Engineer: The target is a stress-response A/B barrel domain-containing protein from Corynebacterium. Its site spans strands, neighboring loops and a little helix, and the binder is an antibody Fv.

Target: MIRHVLMIRWKDSFTDDIRSKWVDGLEKLEANIPGLLKLIHGHDILKTEKSWDHVIIADFTSTEAIAVYNTHPLHEAIKPYSLPNAEEIAYVDFELP

Starting design: VH: QVQLVQSGAEVKKPGSSVKVSCKASGGSFNNSKLHWVRQAPGQGLEWMGEILPIFGSADYNQRFKGRVTITADESTSTAYMELSSLRSEDTAVYYCARKSPSDRPGRFAIWGQGTLVTVSS VL: DIVMTQTPLSLSVTPGQPASISCRSSQSLLASDGKNRLHWYLQKPGQSPQLLIYEASNRASGVPDRFSGSGSGTDFTLKISRVEAEDVGVYYCMQMLSDPRTFGQGTKLEIK

Here is the predicted structure of the unmutated complex.
Amino acid sequence: MIRHVLMIRWKDSFTDDIRSKWVDGLEKLEANIPGLLKLIHGHDILKTEKSWDHVIIADFTSTEAIAVYNTHPLHEAIKPYSLPNAEEIAYVDFELP
Amino acid sequence: QVQLVQSGAEVKKPGSSVKVSCKASGGSFNNSKLHWVRQAPGQGLEWMGEILPIFGSADYNQRFKGRVTITADESTSTAYMELSSLRSEDTAVYYCARKSPSDRPGRFAIWGQGTLVTVSS
Amino acid sequence: DIVMTQTPLSLSVTPGQPASISCRSSQSLLASDGKNRLHWYLQKPGQSPQLLIYEASNRASGVPDRFSGSGSGTDFTLKISRVEAEDVGVYYCMQMLSDPRTFGQGTKLEIK
């Protein structure tokens, strides 16, 4: 089982309207993508100089499930809301016991 | 320490294209925005566009829409700016810029040395 | 587009005297996190621009404390408490709130 952790820092063009659409699409992914076991996300609450703005944590059955997720139509549908509005992205994928 | 090294000066004829490269070293390339800014002789700075290399997503100043293409090659840590249908008004020094690794986004702490593009008949 | 207007466009200053540069934006640069998306750059003769002040008032690494920035919303000021010969160049304000990113016209600082 593999955990994917992704952090985002947004441009100021990531308005409340765009965030609402992105969140709606993001929260549909868990129930509809094969091999995606769990997806949680949230915005940062401490807002320090070192903080990132948002986190996604997703658990997959395998690396093959990550590949399916990355190209899935539901995932592709949310990219127009997030990618043009991201300043910085970092992620890690690691194996769970 | 992060450095941005740009390709050398070019002389071009009107109507042609130029492709300027910007190679990053000494830090992460892929996960932060890289920007292109130009400066005509004796004039101010003009933002041309940006790219987030990890996704290949670029945004452009509409003033250059249809003439500018910004790309990135992750394997060589190199960004490119191509400007087509060149005019004499495109004579400028072209810079790439980005944040320092320790900075919040949006601060152009690191600049390339600049690439002079001269457009003349 | 957010228009950035600098005044004056040119300054001639005796060494040791103060200098002040104004930058006005056509829209507020104050973001929802309470920080102004306004930065100052210095371009010395023959060099690339260098970051001087970020988020209106914070000095970039290595910038002497004789440089200070202030202001919020639409009106911003860069001050040099005592001008030195190495301060010669063109000063630009820049907004990073919205696309396209835009610069002021520049203020050329010269030594008398």

Analyst: All structures and outcomes here are computational predictions, not assay results. Numbering runs sequentially along each chain. The site combines the target's L83 to Y91 stretch with its charged R9, K11, D12, E49 and D53.

Engineer: Heavy-chain L52 grazes target A86, E87 and I89, heavy-chain D103 grazes target R9, and light-chain R37 salt-bridges target D12. Is heavy-chain L52I/D103E with light-chain R37N enhancing, neutral or detrimental?

Analyst: Strongly detrimental to predicted affinity. No reliable pose emerges. Losing the salt bridge may matter, but no substitution is isolated.

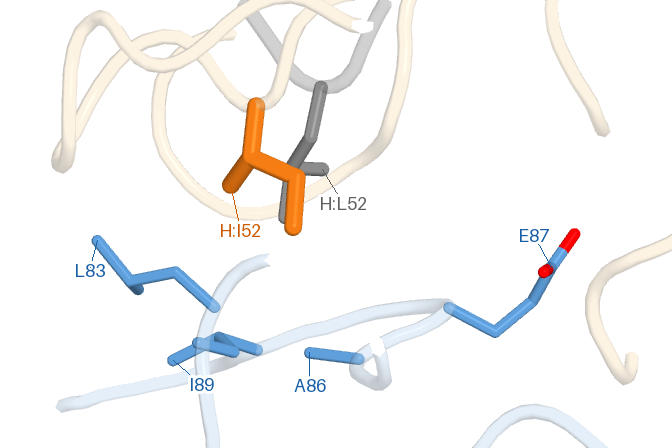
Heavy-chain L52I near target A86, E87 and I89, with the old side chain gray, the new orange and target residues blue. Only one of the repeated predictions is pictured each time, with dashes for its possible hydrogen bonds; the discussion ignores those that don't recur across predictions.

Engineer: Would heavy-chain L52Y alone, at that glancing CDR-H2 contact, be a step backward?

Analyst: Yes, predicted binding worsens greatly. The mutant cannot be placed confidently; perhaps tyrosine is too bulky here.

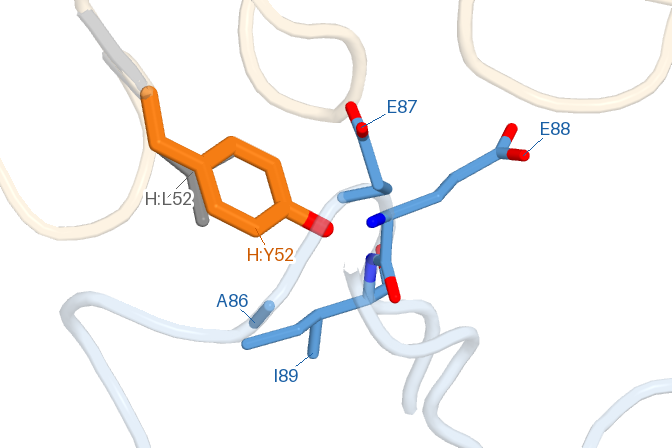
Heavy-chain L52Y, overlaid on the earlier pose, near target A86, E87 and I89.

Engineer: Heavy-chain F55 rests against target L83 and I89, heavy-chain P105 against target R9 and E87, and light-chain D99 salt-bridges target K11. Does heavy-chain F55Y/P105R with light-chain D99L bind better or worse?

Analyst: Far worse, by prediction, with no dependable pose. Leucine cannot keep the salt bridge, which is one possible cause.

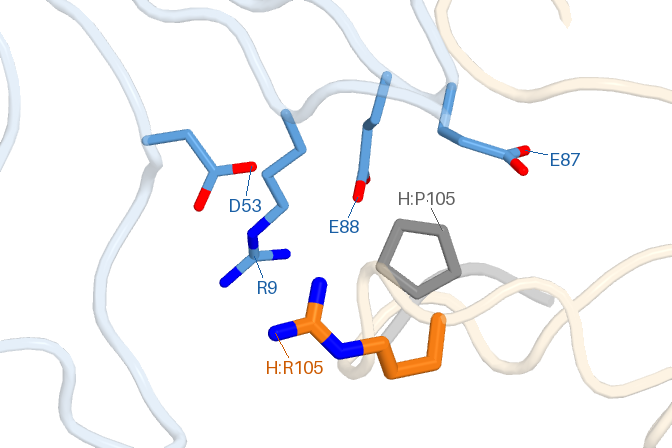
Heavy-chain P105R, overlaid on the earlier pose, near target R9 and E87.

Engineer: In CDR-H1, heavy-chain K33 lies against target E87, pairs with its backbone, and sits near the like-charged target K11. Judge K33R: does binding drop?

Analyst: No, predicted binding climbs sharply, making this the running best. Arginine keeps those contacts, packs against target K11 and hydrogen-bonds to the backbone of target L83 and A86. Its branched tip probably reaches carbonyls that lysine serves less well.

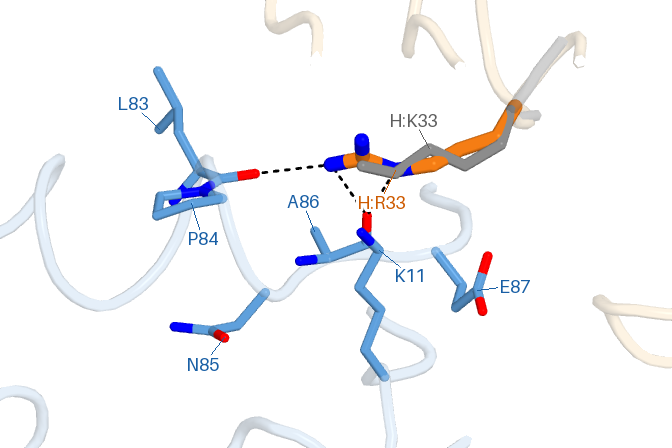
Heavy-chain K33R with target K11, L83, A86 and E87.

Engineer: Heavy-chain N31 hydrogen-bonds to target I89. Heavy-chain I54 and F55 also touch it, plus target Y91 and L83 respectively. Is N31T/I54V/F55Y stronger or weaker than the running best?

Analyst: Stronger in the prediction, so all three carry forward. Threonine keeps the backbone pairing but loses a side-chain hydrogen bond, valine loses target Y91, and tyrosine packs as before. Light-chain R37 regains packing against target D12. These contacts don't clearly explain the gain.

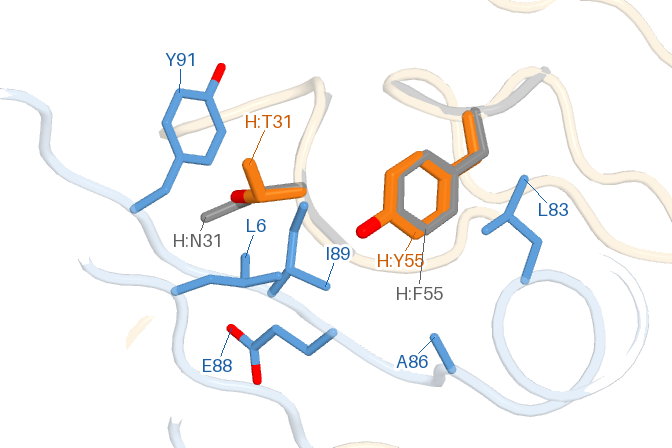
Heavy-chain N31T/F55Y with target L83, I89 and Y91.

Engineer: Heavy-chain Y55 covers target L83 and I89, heavy-chain S57 bonds to target L83's backbone, and light-chain R37 pairs with target D12. Any binding benefit from heavy-chain Y55T/S57K with light-chain R37M?

Analyst: None, it's a large predicted liability. The pose is uncertain; either the altered CDR-H2 or the missing arginine charge could be responsible.

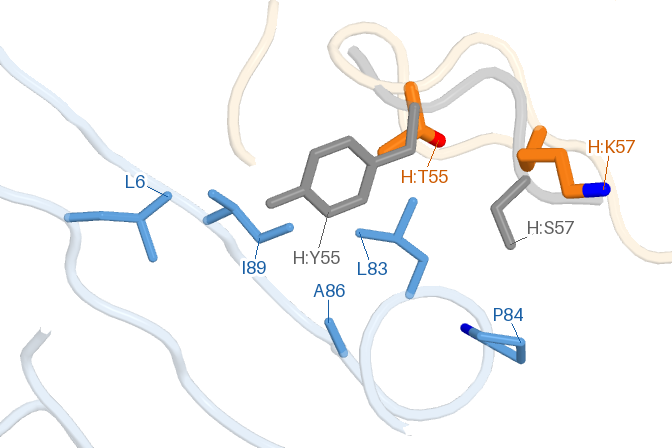
Heavy-chain Y55T/S57K with target L83, P84 and I89.

Engineer: Heavy-chain L52 now touches target A86, heavy-chain Y55 target L83 and I89, and light-chain L97 target D12. How would you classify heavy-chain L52R/Y55F with light-chain L97W?

Analyst: Highly detrimental to computed affinity, leaving no trustworthy pose. Earlier designs accommodate that phenylalanine, so crowding from the leucine replacements seems likelier.

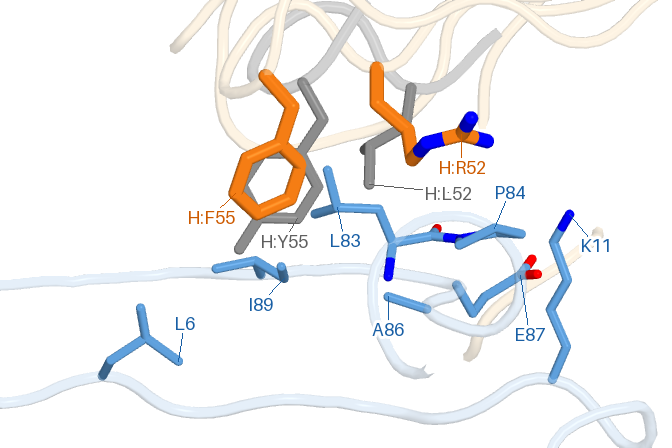
Heavy-chain L52R/Y55F with target L83, A86 and I89.

Engineer: Heavy-chain R33 bonds to the target backbone, heavy-chain D59 salt-bridges target K11, and heavy-chain R104 salt-bridges target D53. Would R33Y/D59M/R104E be a step backward?

Analyst: Yes, modelled binding falls steeply. No convincing arrangement appears, plausibly because two charge pairs and an arginine anchor go together.

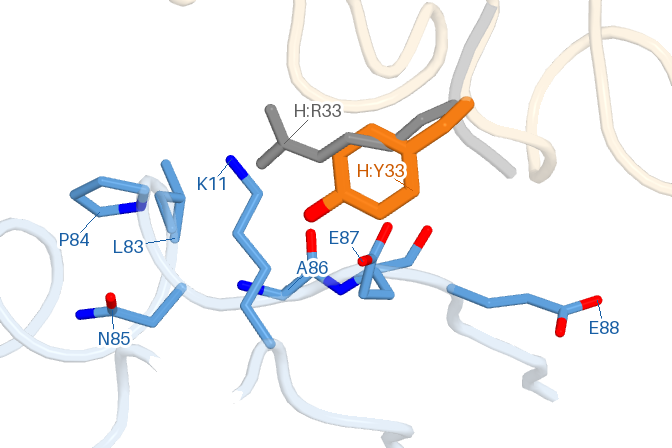
Heavy-chain R33Y, overlaid on the earlier pose, near target K11, L83 and A86.

Engineer: Heavy-chain T31 pairs with target I89's backbone, heavy-chain E50 salt-bridges target K11, and light-chain R37 holds target D12. I'm considering heavy-chain T31K/E50Y with light-chain R37N. Better or worse?

Analyst: Much worse for expected binding, with the pose unresolved. Removing charged partners for adjacent target loop residues is a plausible cause.

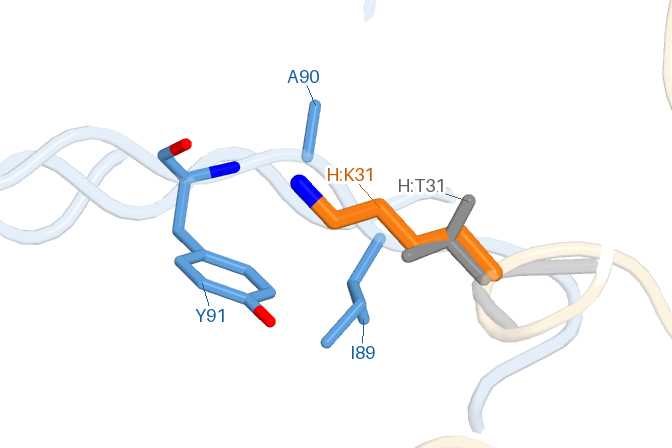
Heavy-chain T31K, overlaid on the earlier pose, near target I89, A90 and Y91.

Engineer: In CDR-H3, heavy-chain K99 packs and forms a salt bridge with target E88, close to target R9. Does binding drop with K99H?

Analyst: Yes, predicted binding drops. Histidine and heavy-chain S32 both hydrogen-bond to target E88, but a shorter, mostly neutral side chain apparently cannot replace the charge pair.

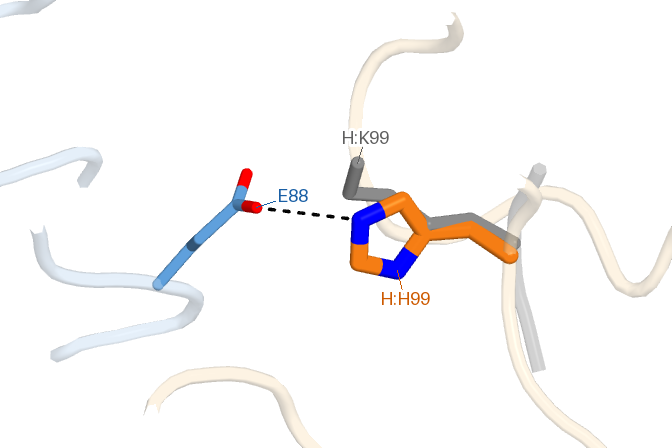
Heavy-chain K99H with target E88.

Engineer: Heavy-chain R104, also in CDR-H3, lies against target R9 and E49, bonds to target S51's backbone and salt-bridges target D53. Is the R104D mutant stronger or weaker?

Analyst: Far weaker, as modelled. Aspartate only brushes target R9 and E49, and both bonds vanish. It is probably too short, and its charge ill suited to the nearby acids.

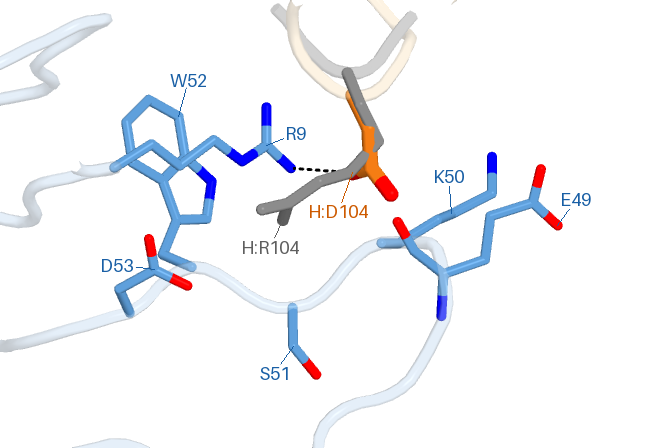
Heavy-chain R104D with target R9, E49, S51 and D53.

Engineer: Heavy-chain T31, S32 and R33 lie along target I89, E88 and E87 respectively. Any benefit from T31N/S32G/R33K?

Analyst: None, predicted binding suffers badly. Asparagine adds contact with target A90, but glycine scarcely reaches target E88, and lysine loses the bond to target L83 and packing against target K11. Heavy-chain D59 loses its salt bridge too. Undoing K33R probably contributes, given its earlier solo effect.

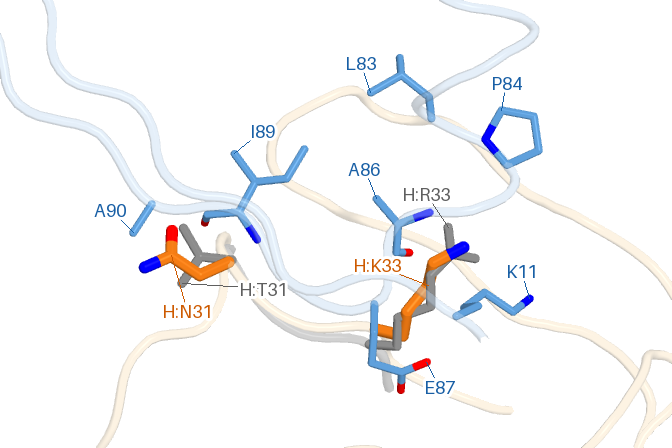
Heavy-chain T31N/R33K with target K11, E87, I89 and A90.

Engineer: Heavy-chain P105 touches target R9 and E87. In CDR-L3, light-chain M96 grazes target D12 and light-chain D99 pairs with target K11. Classify heavy-chain P105F with light-chain M96F/D99E.

Analyst: Detrimental to predicted affinity. The light-chain contacts persist, while heavy-chain F105 finds no stable contact. Lost proline packing may be the cost, though it isn't isolated.

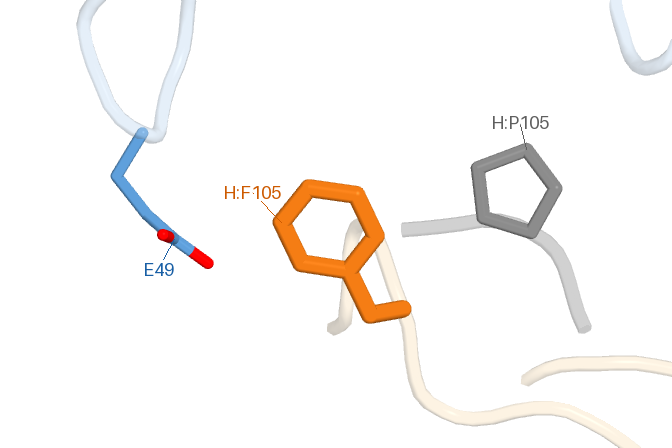
Heavy-chain P105F near target E49, with the old binder overlaid on the new pose.

Engineer: Heavy-chain S32 sits against target E88. Would S32G by itself be a step backward?

Analyst: Yes, computed binding worsens, though less than with T31N/S32G/R33K. Glycine only skims target E87 and E88. Serine likely supplies useful packing and steadies the loop.

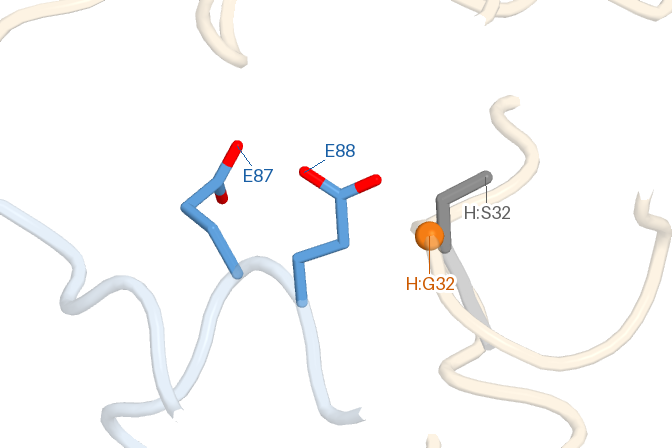
Heavy-chain S32G with target E87 and E88.

Engineer: Heavy-chain S57 bonds to target L83's backbone, heavy-chain P105 touches target R9 and E87, and heavy-chain F108 has no lasting target contact. Does S57Y/P105R/F108L bind better or worse?

Analyst: Better; predicted binding improves, and this becomes the running best. Tyrosine lies against target L83 and P84, arginine hydrogen-bonds to target W10's backbone, and leucine stays uninvolved. Nearby, heavy-chain V54 shifts from target I89 to Y91. Either new side-chain contact could help, but credit can't be assigned.

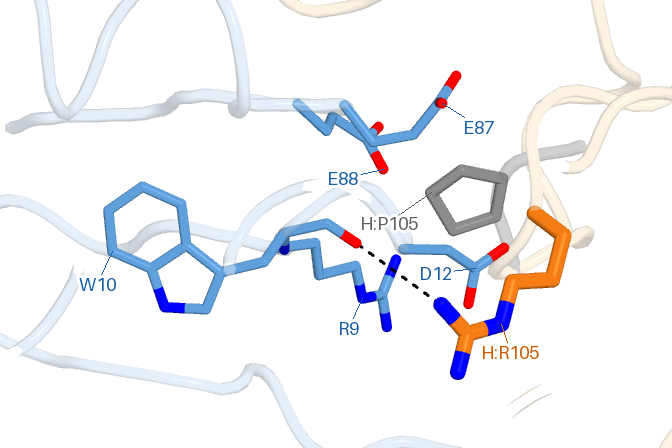
Heavy-chain P105R with target R9, W10 and E87.

Engineer: Heavy-chain Y55 packs against target L83 and I89. Judge Y55V: does binding drop?

Analyst: No, it's predicted to climb, and valine carries forward. It keeps both contacts, while heavy-chain V54 regains target I89. A compact hydrophobic side chain may let CDR-H2 settle more snugly.

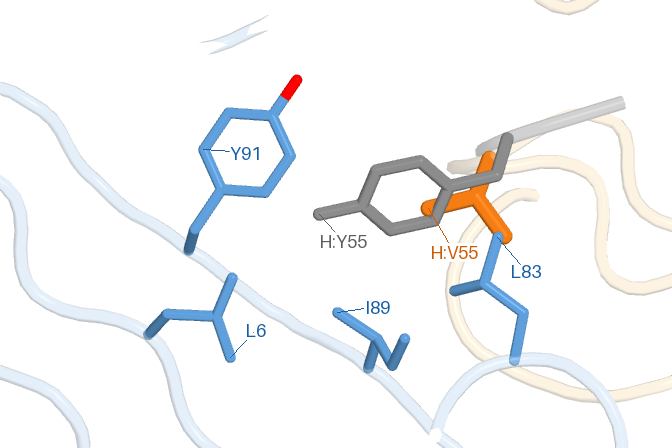
Heavy-chain Y55V with target L83, I89 and Y91.

Engineer: Heavy-chain R33 touches target K11 and E87 and bonds to target L83 and A86. Heavy-chain V55 touches target L83 and I89, and light-chain N36 has no consistent contact. Is heavy-chain R33Y/V55Y with light-chain N36S stronger or weaker?

Analyst: Much weaker, by prediction. The substituted positions keep their contacts, so those don't explain it, though heavy-chain T31, S32 and L52 lose interactions along the target strand. Undoing Y55V probably costs something, and losing arginine's charge beside target E87 may too.

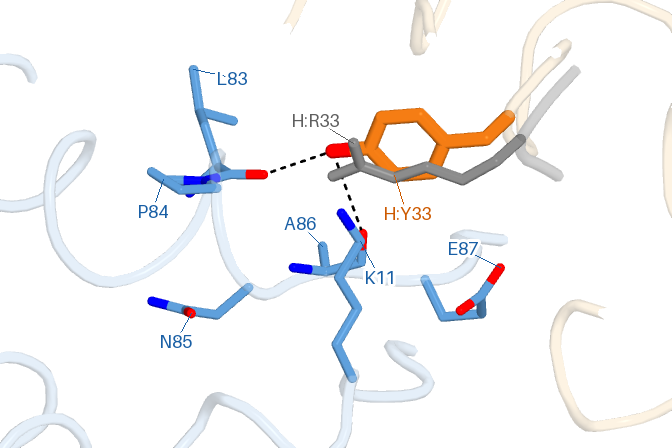
Heavy-chain R33Y with target K11, L83, A86 and E87.

Engineer: Any benefit from heavy-chain R33D alone, replacing that same backbone-bonding arginine?

Analyst: None, it's a major predicted liability. Aspartate packs and pairs backbones with target E87, but the bonds to target L83 and A86 disappear, as does heavy-chain D59's salt bridge. It presumably lacks the reach, hydrogen-bond donors and charge this spot favors.

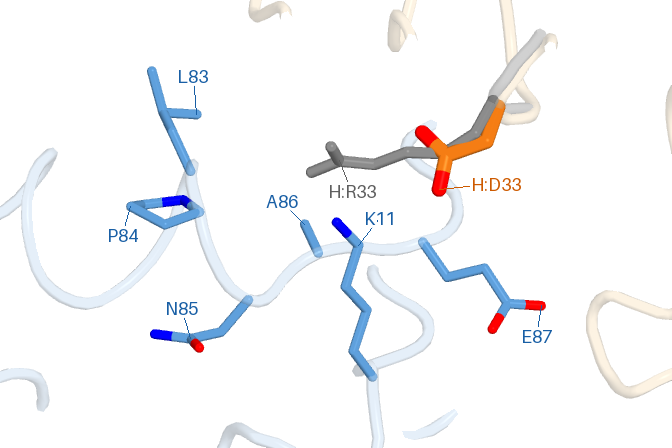
Heavy-chain R33D with target K11, L83, A86 and E87.

Engineer: Which design is best overall?

Analyst: The one carrying heavy-chain N31T/K33R/I54V/F55V/S57Y/P105R/F108L, with the light chain unchanged. It is predicted to bind far better than the start, with a confidently modelled interface.

Final design: VH: QVQLVQSGAEVKKPGSSVKVSCKASGGSFNTSRLHWVRQAPGQGLEWMGEILPVVGYADYNQRFKGRVTITADESTSTAYMELSSLRSEDTAVYYCARKSPSDRRGRLAIWGQGTLVTVSS VL: DIVMTQTPLSLSVTPGQPASISCRSSQSLLASDGKNRLHWYLQKPGQSPQLLIYEASNRASGVPDRFSGSGSGTDFTLKISRVEAEDVGVYYCMQMLSDPRTFGQGTKLEIK

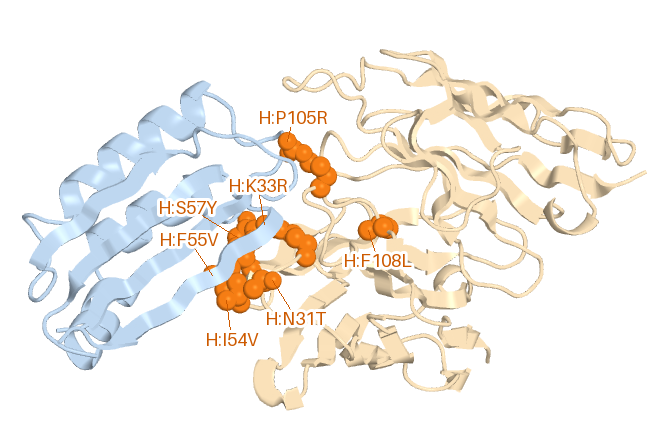
The final complex, with the target pale blue, the binder pale orange and side chains that differ from the start as orange spheres.

Engineer: What does this target want from a binder?

Analyst: The predictions favor a CDR-H1 lying along the target strand: heavy-chain T31 pairing with target I89's backbone, heavy-chain S32 engaging target E88, and heavy-chain R33 reaching the backbone of target L83 and A86. That arginine is the clearest single gain. They also favor compact hydrophobic residues at heavy-chain 52, 54 and 55 over target L83, I89 and Y91. Heavy-chain Y57 and R105 have support only as part of a group.

Around that core, they favor long positive side chains at heavy-chain 99 and 104, facing target E88 and D53. Acids at heavy-chain 50 and 59 and light-chain 99 meet target K11, and light-chain R37 meets target D12, though the case for keeping these rests on combined substitutions. The predictions argue against tyrosine at heavy-chain 52, glycine at heavy-chain 32, histidine at heavy-chain 99, and acids at heavy-chain 33 or 104.